Q: What is the target?

A: It is YtxJ, a bacillithiol system redox-active protein from Bacillales.

Q: Here are the sequences.

Target: MSTLIQLTKTDEWEKVLHQTNEEPVFIFKHSSTCPVSANAFKEYESFSTDMNKYFLIVSESRTVSNQIASDLDIKHESPQIFLLKDEKAVWNTSHWHITENNIKNAVKEHINS

Starting minibinder: SNPVTRAQIRRVIAYLRRIMRRAGLYQHAGIIDFYARRVRDPRLDAYDLRDLYSQAQALARHLEELEAEQRRRRRRQ

Folding the sequences together gives this model.
């Protein structure tokens, strides 16, 4: 059973990004007041993996959210999920495309190949 | 830079309602109504308005995809 770990500070994000050179991780950008994000977050919670699962709440951690977009060179969305490996987003999606099935397929395609 | 205005967001919401009605996608009425309430909240800052606008636009793309899927299913042999 995987545990969701919240990021609130940029130094935490920087450490996670560097750790992706050793193991892949997921990061979820959550909009806590948005029903679309709430549904997507439930999909993310339900997804079972041995990988570390991170999240941030965009309105509470705006600086971290902006730095993720800058470091990965990927346009900000909320909700948004990333699969990170070797300091890059090997996969990301947003909004209505964040489903347990799509997350499972991303691991199969980008990690278990 | 061009800040997002509440008027811009309201126009997207009106468009969402039009797609919803013409495609019969009434399961999304609650989300559209939520956006309509959020845009009226005077506490939203510029970042909040940009996120809300982006979310409403994403729903518009989603509804357009659902509508296109309906048309494809009707055209199958």
């Amino acid at each position: 059973m995987s545990t969701l770990i919240q990021l609130t500070k940029t130094d935490e994000w920087e450490k996670v990004l560097h750790q992706t050179n050793e193991e892949p991780v997921f990061i979820f950008k959550h909009s806590s007041t948005c029903p679309v994000s709430a549904n997507a977050f439930k999909e993310y919670e339900s997804f079972s993996t041995d990988m570390n699962k991170y999240f941030l709440i965009v309105s509470e951690s705006r600086t971290v959210s902006n730095q993720i977009a800058s470091d990965l060179d990927i346009k900000h969305e909320s909700p948004q999920i990333f699969l990170l490996k070797d300091e890059k987003a090997v996969w990301n999606t947003s909004h209505w495309h964040i489903t347990e099935n799509n997350i499972k397929n991303a691991v199969k395609e980008h990690i278990n190949s | 830079s061009n800040p997002v205005t509440r008027a811009q967001i309201r126009r997207v919401i009106a468009y969402l309602r039009r797609i919803m009605r013409r495609a019969g996608l009434y399961q999304h009425a609650g989300i559209i109504d939520f956006y309509a309430r959020r845009v009226r909240d005077p506490r939203l800052d510029a970042y909040d308005l940009r996120d809300l606008y982006s979310q409403a636009q994403a729903l518009a793309r989603h509804l357009e995809e659902l509508e296109a899927e309906q048309r494809r299913r009707r055209r199958r042999q």

Where is the site?

A: It spans the target's helical residues P35, V36, V58, S59 and R62 and its loop residues S31, T33, C34, H76, S78, H95, W96 and H97. The binder faces it with helices 2 and 3. All structures and binding outcomes here are computed, with no experiment behind them.

Q: Mutations refer to the binder, and each variant is built on and compared with the running best. What does F34L/E65A do?

A: It is predicted to impair binding, and no reliable pose emerges. In helix 2, F34 lies against target C34 and P35, while E65 in helix 3 only grazes target H97. Losing the aromatic ring is a plausible cause, though the mutations are not separated.

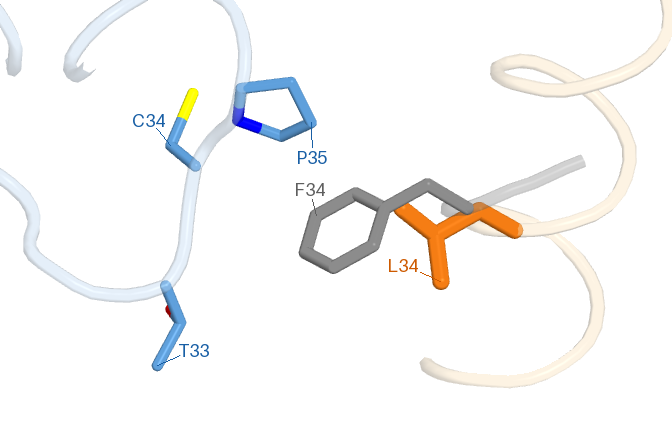
F34L beside target T33, C34 and P35, with the old side chain gray, the new one orange and target residues blue. The close-ups each come from a single predicted structure, whose polar contacts are dashed; the description keeps to bonds found in a majority of the models.

Q: And Y47M/E65R, both in helix 3?

A: The calculation disfavors it. Methionine rests against target R62 as tyrosine does, and R65 still just brushes target H97, so the contacts leave the decline unexplained.

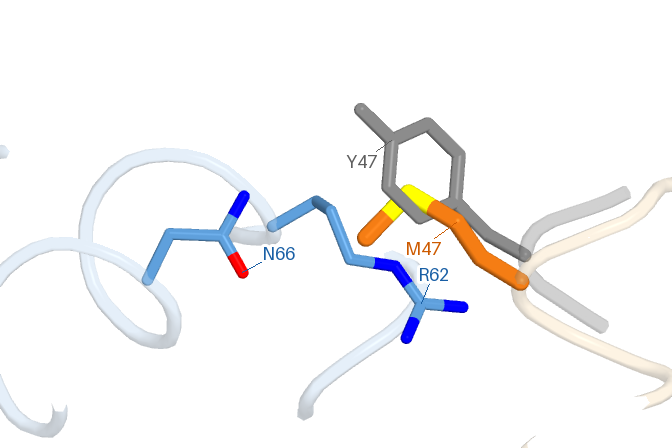
Y47M with target R62 and N66.

Q: How does R38Y/Q55N fare?

A: The predicted effect is strongly negative, with no dependable pose. R38 in helix 2 hardly reaches target T33, but Q55 in helix 3 lies against target C34 and hydrogen-bonds to S31 and the S78 backbone. Asparagine keeps the amide on a shorter stalk, perhaps too short for those partners.

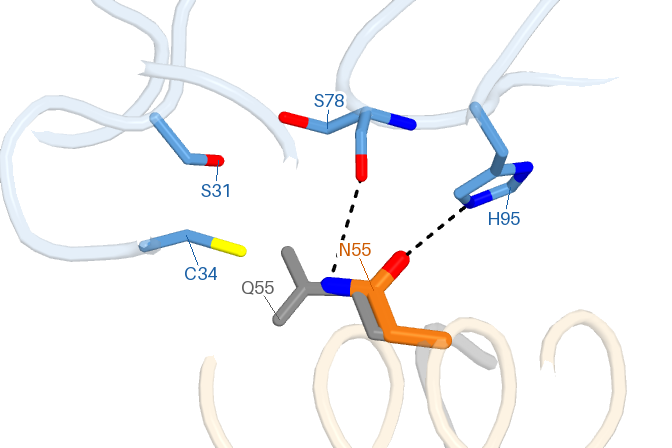
Q55N near target S31, C34, S78 and H95.

Q: What about F34W/Y47D?

A: This pair is predicted to improve binding and becomes the running best. The larger ring of W34 keeps target C34 and P35 and also covers T33. D47 stays against target R62, placing a negative charge near a positive one, though without a salt bridge. Either could contribute.

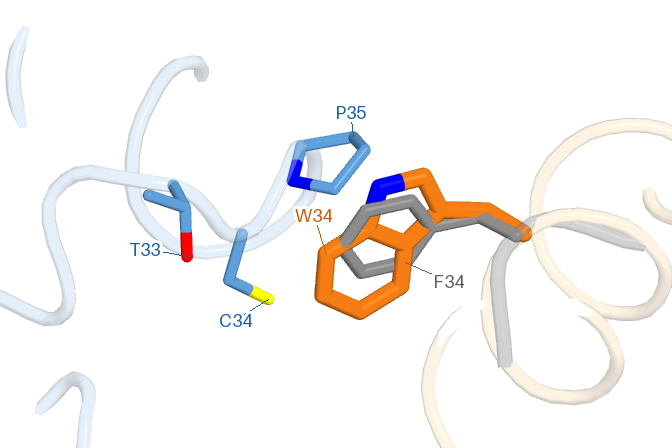
F34W alongside target T33, C34 and P35.

Q: What happens with D51Q/L59H in helix 3?

A: It is expected to hurt badly. D51 forms a salt bridge with target R62 and a hydrogen bond with H76. Neutral Q51 gives up both, instead bonding to target S31 and leaning on S78. Meanwhile binder Q55 loses its bond to S31, and W34 leaves T33. H59 keeps the leucine's contact with target W96, joined by binder H28 and I31, but that apparently cannot repay the disrupted polar network.

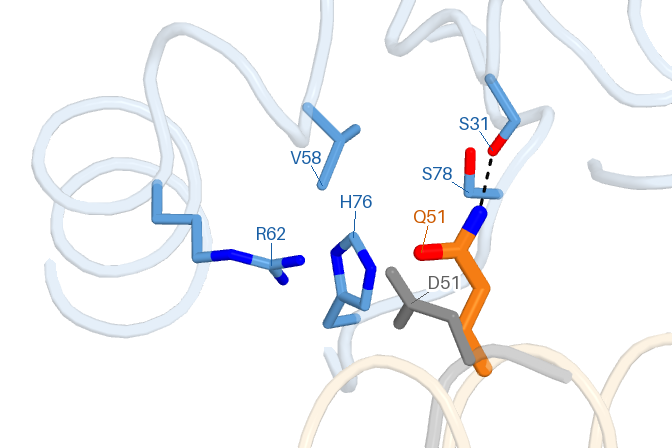
D51Q among target S31, V58, R62, H76 and S78.

Q: And D51Q/E65K?

A: It is computed to be highly unfavorable, and the binder's placement becomes uncertain. E65 only skims target H97, so suspicion falls on the mutation shared with the previous variant, which removes the charge facing target R62.

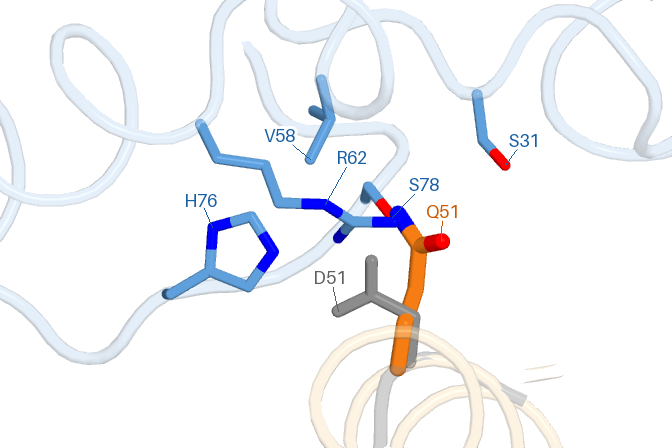
D51Q in this variant, with target S31, V58, R62, H76 and S78.

Q: What comes of S54G/A60V, also in helix 3?

A: The calculation favors it, and both mutations carry forward. S54 hydrogen-bonds to target E77, whereas glycine gives that up and only grazes H95. Position 60 has no lasting target contact before or after. The contacts do not account for the gain, but the serine's bond appears dispensable.

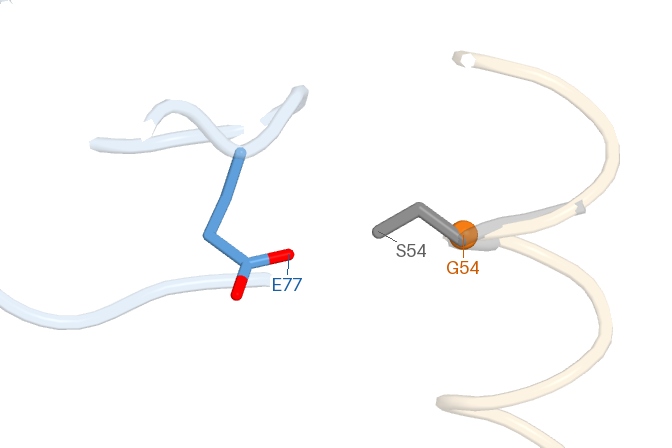
S54G next to target E77.

Q: How about W34Y/Q55L?

A: Binding is predicted to suffer greatly, and no trustworthy pose is found. Tyrosine offers less ring surface than tryptophan for target T33, C34 and P35. Probably more serious, leucine cannot make the hydrogen bonds that Q55 forms with target S31 and S78.

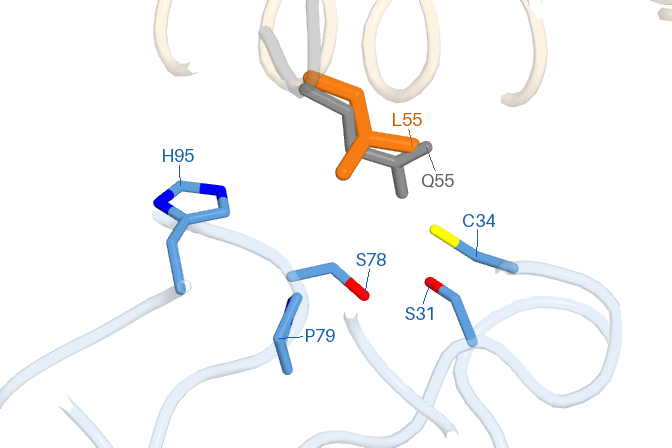
Q55L near target S31, C34, S78, P79 and H95.

Q: What does D51K/A58E do?

A: Its predicted effect is sharply negative, leaving no credible pose. Lysine puts a positive charge where aspartate pairs with target R62, inviting repulsion. Glutamate brings length and charge where the small A58 of helix 3 sits against target H95. Both could be costly.

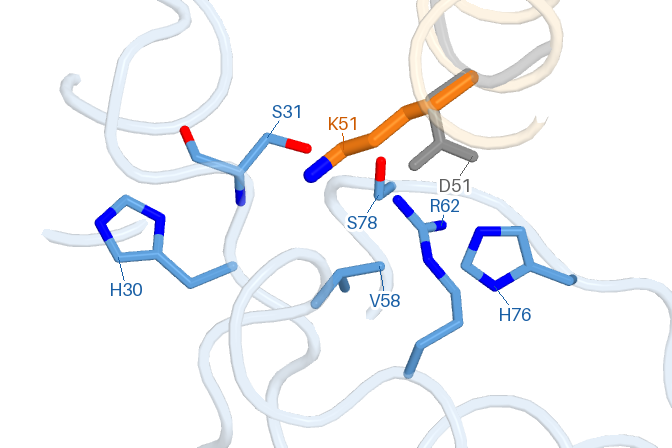
D51K laid onto the earlier design's pose, with target H30, S31, V58, R62, H76 and S78.

Q: And D48W/D51L?

A: The calculation heavily disfavors it and settles on no reliable arrangement. Both aspartates, about a turn apart in helix 3, form salt bridges with target R62. Hydrophobic replacements can supply neither those nor D51's hydrogen bond to target H76, which likely explains the loss.

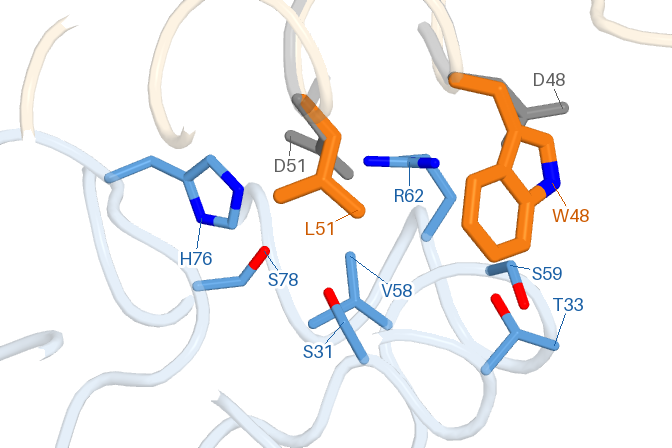
D48W and D51L laid onto the earlier design's pose, with target S31, T33, V58, S59, R62, H76 and S78.

Q: What about L16A in helix 1 with I31V in helix 2?

A: Together they are expected to help, giving a new running best. Position 16 has no persistent target contact as either residue. I31 rests on target V36, while the smaller valine only brushes P35 and V36. The gain is not evident from these contacts, and an effect on the binder's own helix packing is only a guess.

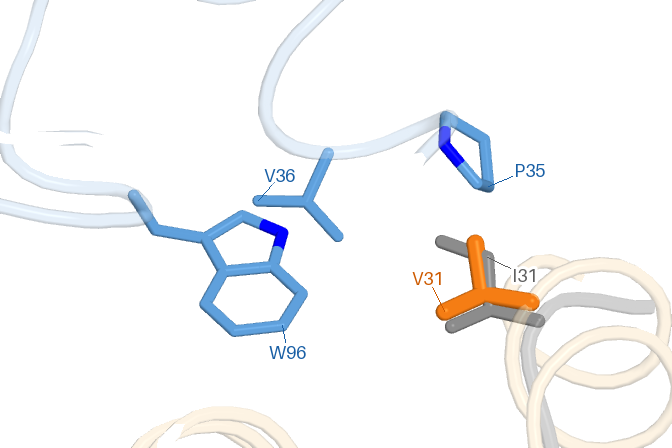
I31V facing target P35, V36 and W96.

Q: How does W34F/L66M compare?

A: Predicted binding is essentially unchanged, so the running best stays. Phenylalanine keeps target C34 and P35 but lets go of T33, while binder V31 settles against V36. Position 66 has no steady partner on the target either way. Both rings seem to serve here, which cautions against crediting tryptophan alone for the earlier gain.

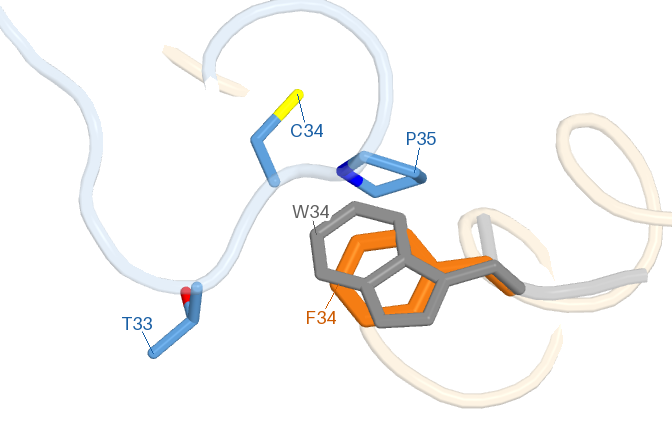
W34F beside target T33, C34 and P35.

Q: What is the result of Q55V/A58I?

A: It is predicted to impair binding severely, with no convincing pose. Valine has no amide to bond with target S31 and the S78 backbone, and isoleucine may crowd target H95 where alanine fits. Both are also beta-branched, which suits a helix less well.

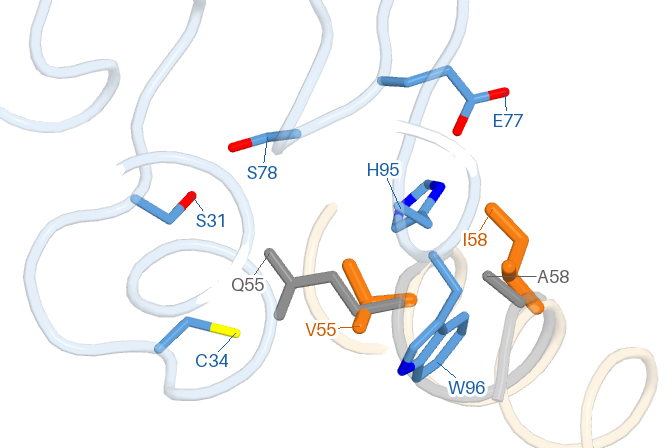
Q55V and A58I with target S31, C34, E77, S78, H95 and W96.

Q: And Y35F/A58L?

A: This pair is computed to be very unfavorable. In helix 2, Y35 lightly touches target C34 and V36, and phenylalanine loses that touch. L58 still meets target H95, and binder W34 and Q55 even gain hydrogen bonds, to the T33 backbone and S78 respectively. The contacts offer no clear cause, though extra bulk at 58 may strain the fit.

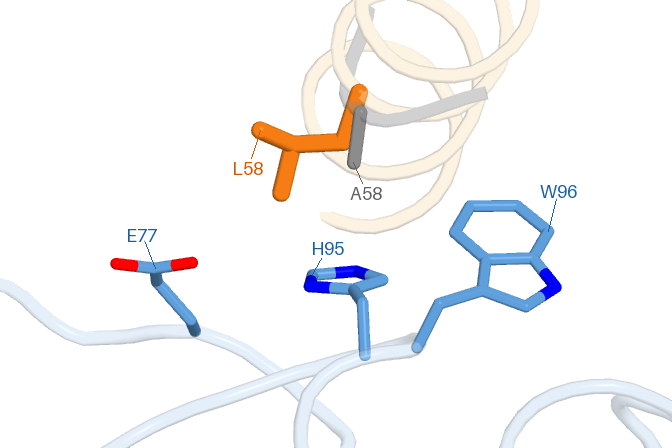
A58L near target E77, H95 and W96.

Q: What does D47Q/H62L do in helix 3?

A: It is expected to hurt. Q47 stays against target R62 and adds a hydrogen bond to N66, while L62 lies on target W96 as histidine does. With those contacts preserved, the cost may come from losing the negative charge near the arginine or the ring against the tryptophan.

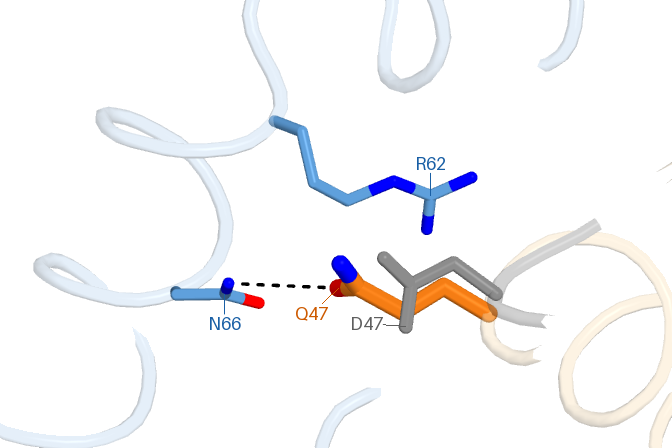
D47Q with target R62 and N66.

Q: And L59V/E65N?

A: The calculation has no real preference, so neither mutation is kept. Valine maintains leucine's hydrophobic contact with target W96, and asparagine drops only a faint touch on H97.

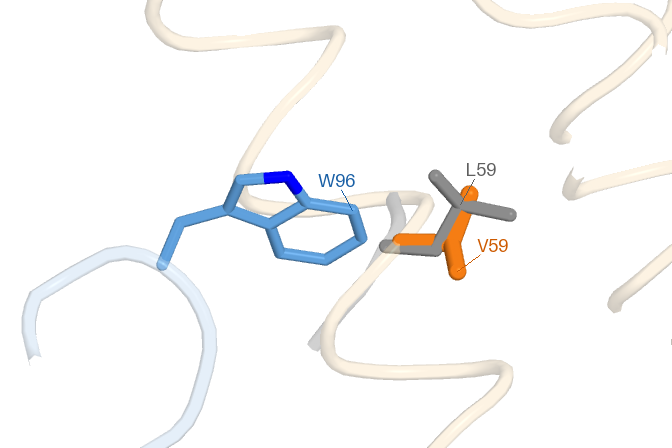
L59V against target W96.

Q: Which design is best overall?

A: The one carrying L16A/I31V/F34W/Y47D/S54G/A60V. It is predicted to bind far better than the start, with a confidently modelled interface.

Its sequence is: SNPVTRAQIRRVIAYARRIMRRAGLYQHAGVIDWYARRVRDPRLDADDLRDLYGQAQALVRHLEELEAEQRRRRRRQ

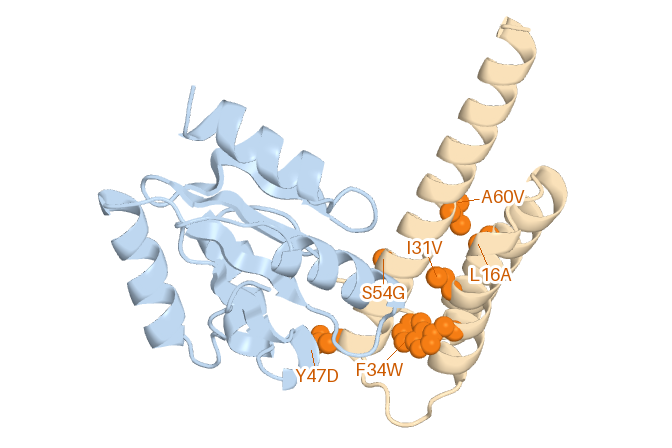
The whole final complex, with the target pale blue, the binder pale orange and side chains that differ from the start as orange spheres.

Q: What does this target want from a binder?

A: The predictions favor an acidic patch facing target R62: binder D48 and D51 for salt bridges, with D47 alongside and D51 also bonding to H76. They favor glutamine at 55, reaching target S31 and the S78 backbone. Around that polar core, they favor tryptophan or phenylalanine at 34 over target C34 and P35, alanine at 58 against H95, and leucine or valine at 59 with histidine at 62 against W96.

Avoid removing or reversing the charge at binder position 51, shortening the side chain at 55 or making it hydrophobic, and enlarging 58. Every variant that does so is strongly disfavored, although mutations come in pairs, so each one's share remains an inference.